A reactive cysteine, which the yeast peroxiredoxin TSA1 (Saccharomyces cerevisiae) uses to reduce peroxides, lies in the site addressed by this helical minibinder of 79 residues. Every structure and binding effect described here is computed, and nothing has been measured.

Target sequence: VAQVQKQAPTFKKTAVVDGVFDEVSLDKYKGKYVVLAFIPLAFTFVCPTEIIAFSEAAKKFEEQGAQVLFASTDSEYSLLAWTNIPRKEGGLGPINIPLLADTNHSLSRDYGVLIEEEGVALRGLFIIDPKGVIRHITINDLPVGRNVDEALRLVEAFQWTDKNGTVLPCNWTPGAATIKPTVEDSKEYFEAANK

Starting binder: GLSIEEKAEILKSLTDPEERRRFQREVFREFRREYRELKREPGYKNIARQYRLIKDYTNLLAEFGFEDFFREFIRVVNQ

Modelled complex:
Amino acid sequence: VAQVQKQAPTFKKTAVVDGVFDEVSLDKYKGKYVVLAFIPLAFTFVCPTEIIAFSEAAKKFEEQGAQVLFASTDSEYSLLAWTNIPRKEGGLGPINIPLLADTNHSLSRDYGVLIEEEGVALRGLFIIDPKGVIRHITINDLPVGRNVDEALRLVEAFQWTDKNGTVLPCNWTPGAATIKPTVEDSKEYFEAANK
Amino acid sequence: GLSIEEKAEILKSLTDPEERRRFQREVFREFRREYRELKREPGYKNIARQYRLIKDYTNLLAEFGFEDFFREFIRVVNQ
């Protein structure tokens, strides 16, 4: 099962990519961060708001070296149809994020987000680093969508600590001070923060 | 009634477009009845069952090219 600090379960799935079917695997994105998000179902209120918001932010994720992927247990045919219905008619419309069809439930099960008796996924979001290691897991219950800006913040935060070796305090946002992780070196941060 | 699998087998066997469309309409009417009954149940567990029901019928109809009914699915689900 998926766990922070462990290798992400591998997968290879049919996906809707730019309006056509293609195969998508985790190995395709070695060397990049991956944000893998699960939705329970196409054609419902909360799911399109999340996918649309992540799609509109896709350029920002790309600038941070991250690929966003969405998955559900809908068939590839349902996902494609959803992209073909305009947003003003309640559909998803065109999307620049691959939509993975987890029709046999293996991806949702391997990531620990499958509601087995119902065959739909919880709202899990997994941040997977360039070496395939899971760095963050959020799982929301069905009624509440995720926050795109928080996902962006976390990707940027992990990129920062990977590069610089510092640790990031509570409520860190890009550009804020960070902490050198030794007793001596951390004093600089705490002296500045506690004036 | 018929299971989702049985409905799929019937749709595969129908070659006349008019007969397929009539059966597809019957499938959608059955979805509406089941969804209405399901929504009468209170509680959190019901949301997951609603999602399963919607998924089963949309997967079925999408496989056989009934994209026109997706607008009606959206309307029924989002009331």

Each trial makes mutations in the working design, the best binder so far.

What do I47→L and K55→R do in binder helix 3? I47 rests on target L142, while K55 lies against target L41 and T73 and hydrogen-bonds to H105 and the G119 backbone.

Result: The modelled interface improves greatly, and both mutations enter the working design. L47 reaches target F45, L142 and P143. R55 hydrogen-bonds to target T73 and the backbones of E118 and G119, and binder Y51 gains a hydrogen bond to target R123. Broader nonpolar contact and arginine's extra donors may both help, though this trial cannot separate them.

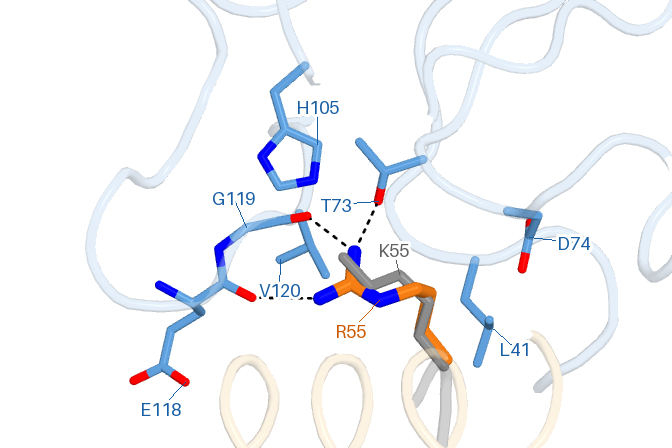
K55→R near target T73, E118 and G119, with the old side chain gray, the new one orange and target residues blue. Here and below, any dashes link polar atoms that lie close in one sampled model; the text goes by what most predictions agree on, which may be fewer bonds.

What happens with A48→H, where a small helix 3 side chain touches target E118?

Result: The variant comes out far behind in the prediction, so alanine stays. Histidine adds contact with target I115 and L142, but binder L47 and Y51 both lose target F45. The ring probably displaces its neighbours.

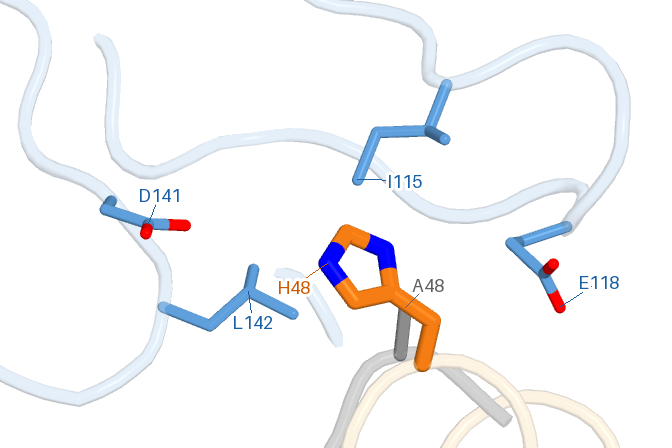
A48→H beside target I115, E118 and L142.

How does the binder respond to T58→G, N59→D and E67→F? The T58 backbone hydrogen-bonds to target S78, N59 bonds to target S78 and the T73 and S75 backbones, and E67 in helix 4 has no steady partner.

Result: The prediction is about level, and none is kept. F67 meets target A81 and I85, while D59 retains bonds to target S75 and S78 but sits near the negative D74. New nonpolar contact may be offset by charge repulsion or by glycine's weak helix preference.

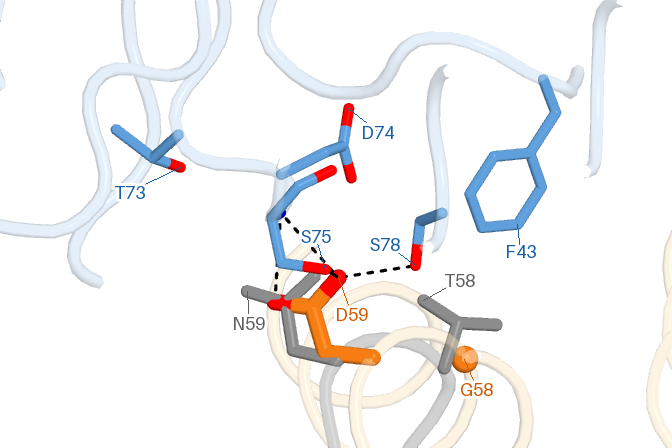
N59→D and T58→G near target D74, S75 and S78.

What follows from R52→N and A62→F in helix 3? R52 forms a salt bridge with target E118, and A62 sits against target Y77 and S78.

Result: The pair is predicted to destabilize the complex strongly and is dropped. N52 replaces the salt bridge with a hydrogen bond, and F62 extends to target A81. The lost charge, crowding at position 62, or both could be responsible.

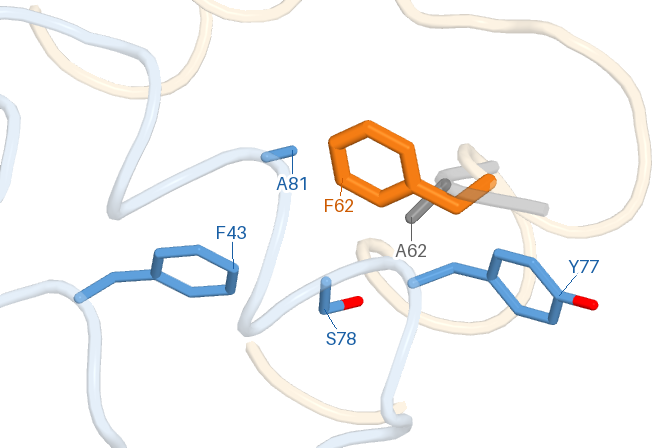
A62→F beside target Y77, S78 and A81.

And R55→T, N59→T and A62→Y together? R55 and N59 supply hydrogen bonds around target T73, S75 and G119, while A62 touches target Y77 and S78.

Result: By the model, this variant is far less likely to bind, and it is set aside. It cannot be placed reliably on the target, so its contacts are unknown. Short, branched threonines plausibly fail to reach the old partners, and tyrosine may be too bulky.

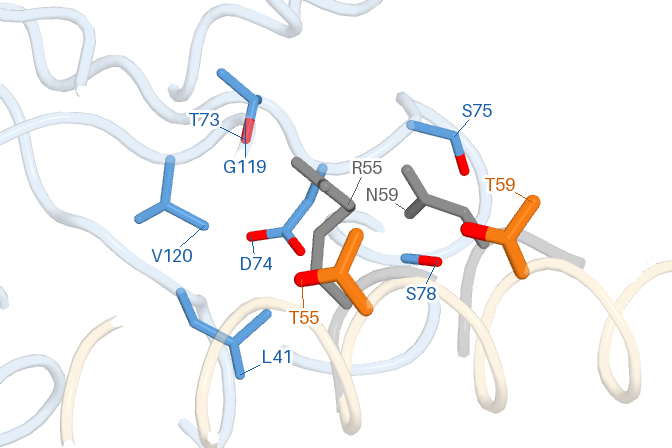
R55→T and N59→T with target T73, S75, S78 and G119.

Does Y35→H matter? This helix 2 tyrosine only grazes target F45.

Result: The score is essentially unchanged, and tyrosine remains. Histidine makes no lasting target contact, which suggests a peripheral position.

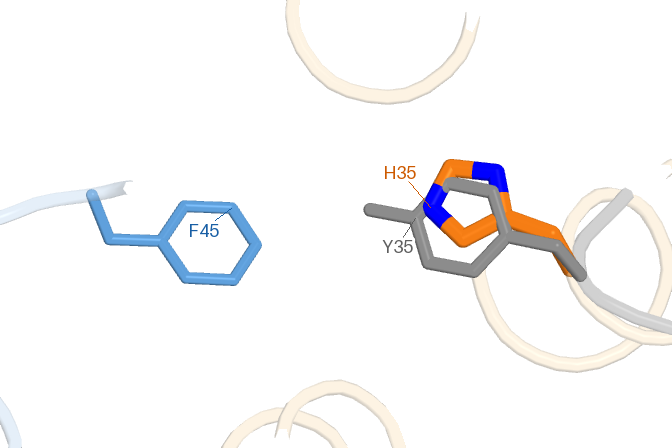
Y35→H near target F45.

What comes of Y44→P and I54→T in helix 3? Y44 has no steady target contact in the working design, and I54 leans on target L41.

Result: The modelled interface deteriorates, and neither is retained. P44 finds no partner and T54 still touches target L41, but binder L47 and Y51 lose target F45. Proline may alter the helix, or threonine may cover the nonpolar surface less well.

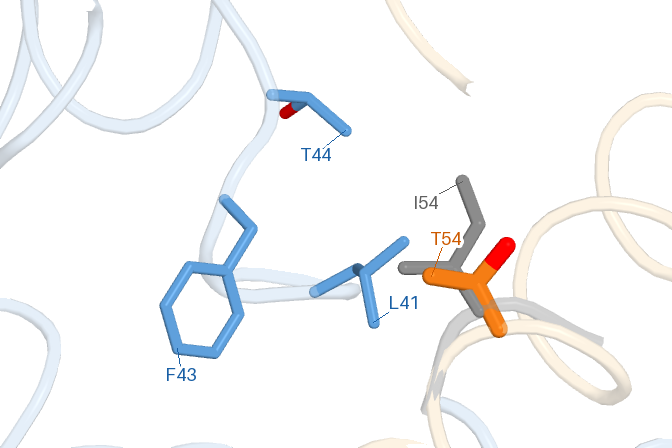
I54→T near target L41, F43 and T44.

What does R55→K do alone, restoring the original lysine? The arginine hydrogen-bonds to target T73 and the E118 and G119 backbones.

Result: Lysine is inferior by the score, so R55 stays. K55 bonds to target T73, H105 and G119 but misses the E118 backbone. Arginine's broad guanidinium group probably spans these backbone carbonyls better than a single amine can.

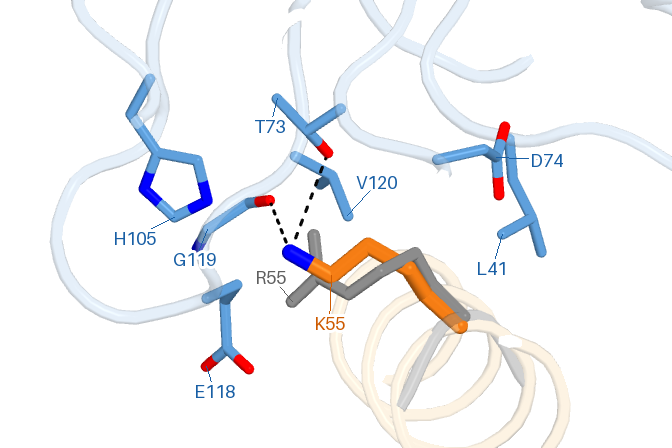
R55→K among target T73, H105, E118 and G119.

How do Q24→G, R71→P and V77→T fare? Q24 in helix 2 has no steady target contact. In helix 4, R71 forms a salt bridge with target E89, and V77 touches target T44 and F45.

Result: This set comes out ahead in the prediction, and all three join the working design. T77 hydrogen-bonds to target T44, P71 merely brushes target I85, and G24 stays out of contact. The new bond might help, but no mutation can be credited individually, and the contacts do not explain what glycine or proline contributes.

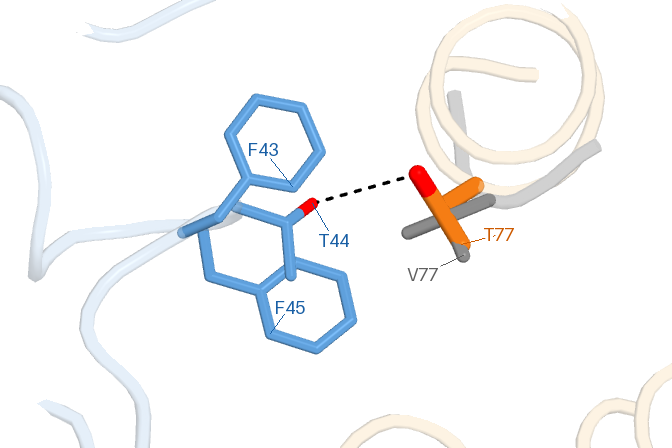
V77→T beside target F43, T44 and F45.

What is the effect of F70→T and I74→T in helix 4? F70 lies against target S78, A81, W82 and I85, and I74 against target F43, W82, I85 and G90.

Result: The variant is far inferior by the score and is discarded. The model finds no dependable bound arrangement. Small polar side chains probably cannot cover this largely hydrophobic patch.

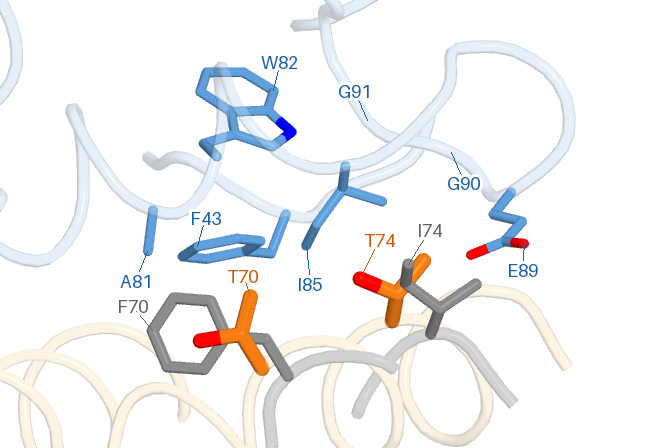
F70→T and I74→T with target F43, A81, W82 and I85.

How does R55→K behave in the updated working design? Arginine still links target T73 to the E118 and G119 backbones.

Result: This time lysine falls far behind in the prediction, and arginine is retained. K55 adds contact with target D74 but again lacks the bond to the E118 backbone, strengthening the inference that this bond matters.

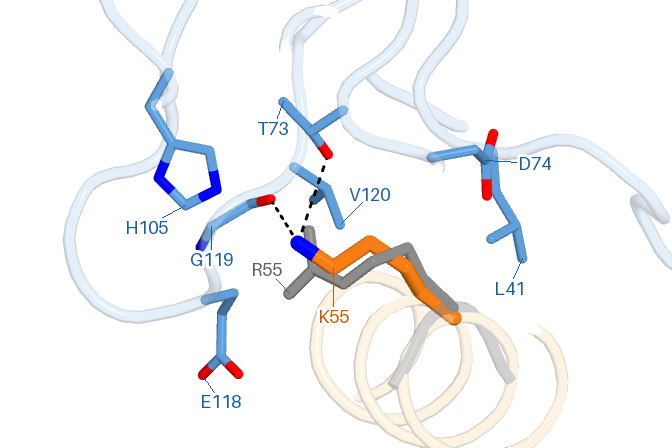
R55→K near target T73, D74, E118 and G119.

What about Y44→L, where the helix 3 tyrosine now touches target P143?

Result: Leucine is predicted to stabilize the complex and is carried forward. It also touches target P143, while binder T77 loses its bond to target T44, so that bond appears dispensable. A compact aliphatic side chain may fit the proline ring better, although the contacts show no clear cause.

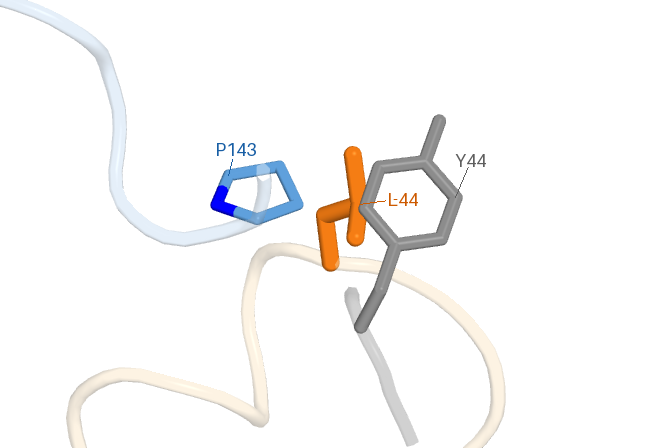
Y44→L next to target P143.

What does a hydroxyl do in A62→S? The alanine methyl rests on target Y77.

Result: The modelled interface deteriorates sharply, and A62 stays. Serine keeps that contact and adds hydrogen bonds to target S78, yet farther along the helix binder L47 and Y51 lose target F45. Forming the new bonds may shift the helix out of its better fit.

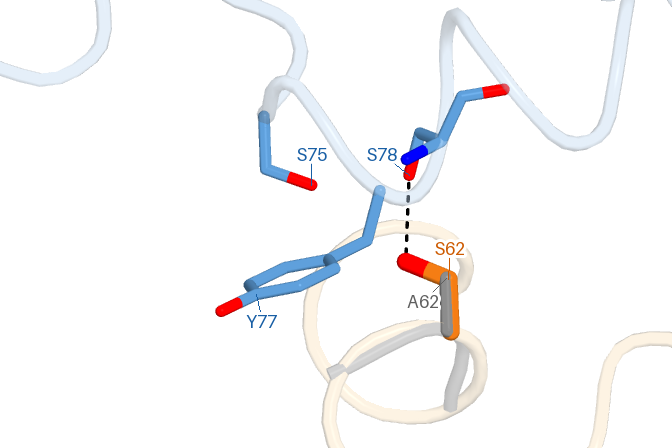
A62→S near target S75, Y77 and S78.

How is R52→K received? The arginine lies against target E118 and forms a salt bridge with it.

Result: The model rates the variant less likely to bind, so R52 remains. Lysine touches target E118 without forming the bridge. Positive charge alone seems insufficient, with arginine's reach and shape probably counting too.

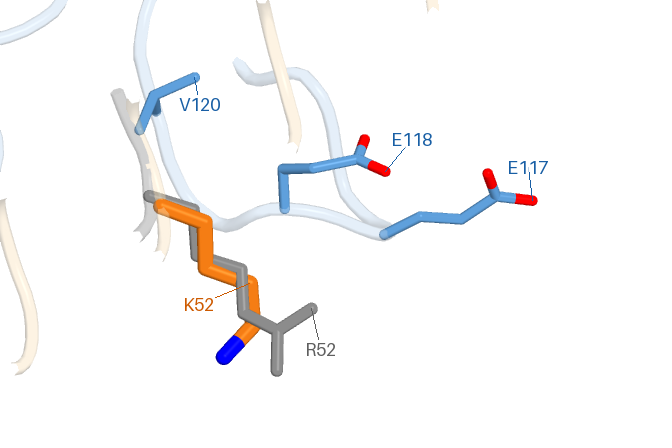
R52→K beside target E117, E118 and V120.

What changes with R49→K and Q50→K in helix 3? R49 lightly touches target E118, and Q50 skims target F45.

Result: The prediction hardly moves, and the working design stands. K49 keeps its faint contact and K50 has no steady one, consistent with both lying at the rim of the interface.

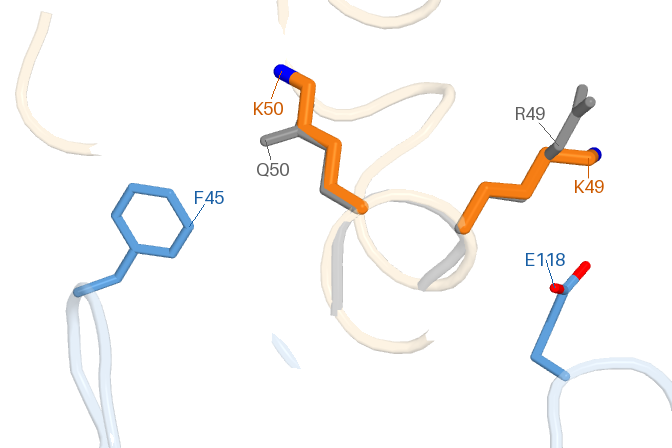
R49→K and Q50→K with target F45 and E118.

Where do R52→L and T58→Y lead? R52 pairs with target E118, while T58 touches target W82 and bonds through its backbone to S78.

Result: Together they are predicted to destabilize the complex severely, and neither is adopted. No reliable placement emerges. Leucine cannot form the salt bridge, and tyrosine may not fit beside target W82, but their shares are unresolved.

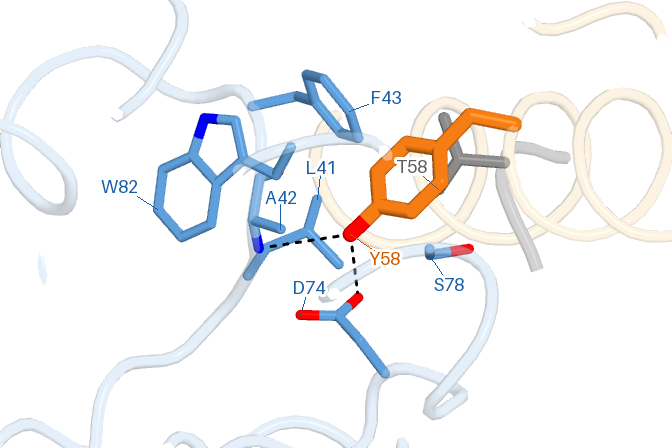
T58→Y among target F43, S78 and W82.

What happens with Y51→F and F70→L? Y51 in helix 3 nestles among target P40, L41, F45, L142 and the reactive C47, and hydrogen-bonds to R123. F70 covers the patch around target W82.

Result: The pair comes out far behind in the prediction and is not kept. Lacking the hydroxyl, F51 loses the bond to target R123, along with F45 and C47 contact. L70 only brushes target F43, A81 and I85. Either loosened anchor could account for the drop.

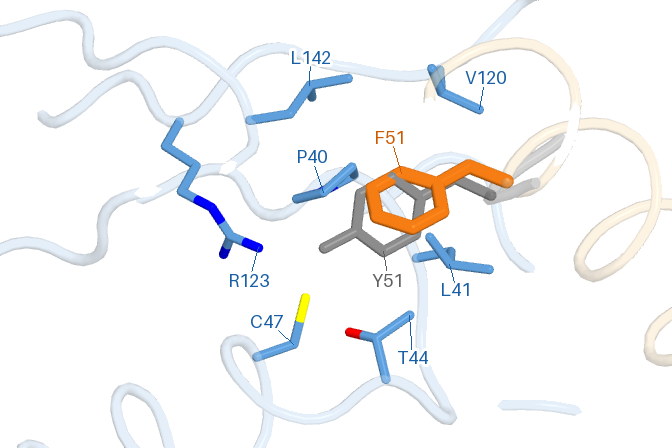
Y51→F among target P40, C47, R123 and L142.

What does A62→G do, removing the methyl that meets target Y77?

Result: Binding is far less likely by the model, and alanine stays. Glycine scarcely reaches target Y77, and binder L47 and Y51 again lose target F45. Since serine also fares poorly, the position seems to need a small, nonpolar residue that favors a helix.

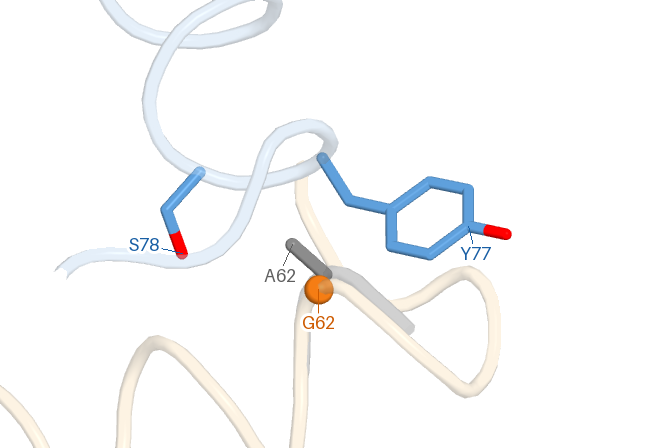
A62→G beside target Y77 and S78.

The best design overall carries Q24→G, Y44→L, I47→L, K55→R, R71→P and V77→T. It is far superior to the start by the score, and its interface is predicted with moderate confidence.

Final binder: GLSIEEKAEILKSLTDPEERRRFGREVFREFRREYRELKREPGLKNLARQYRLIRDYTNLLAEFGFEDFFPEFIRVTNQ

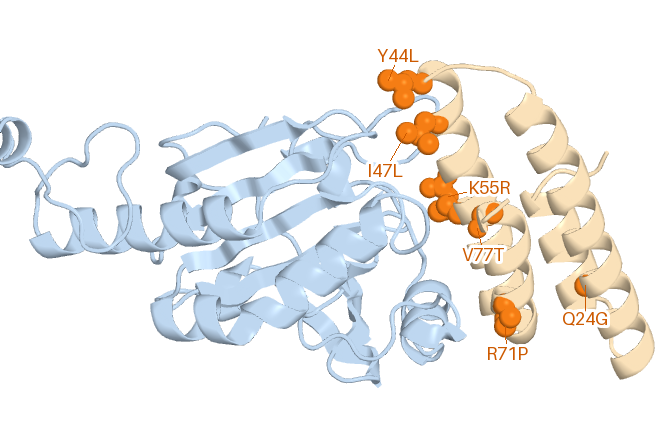
The whole final complex, with the target pale blue, the binder pale orange and side chains that differ from the start as orange spheres.

What, then, does TSA1 want from a binder? The predictions favor a helix 3 with leucines at 44 and 47 against the nonpolar surface of target F45, L142 and P143, and a tyrosine at 51 that reaches target C47 and R123. They prefer arginine to lysine at binder position 52, for the salt bridge to target E118, and at 55, for the target E118 and G119 backbones. Binder N59 offers neutral hydrogen bonding beside target D74, and alanine is favored at 62 against target Y77. On helix 4, large hydrophobic residues at 70 and 74 cover target W82 and I85. The evidence for binder positions 47, 51, 59, 70 and 74 comes only from combined mutations.

The predictions argue against histidine at binder position 48 and serine or glycine at 62, and less directly against large rings at 58 and 62 or small polar residues at 70 and 74. They favor preserving the fit of the whole helix, especially binder L47 and Y51 against target F45, over adding a local contact that disturbs it.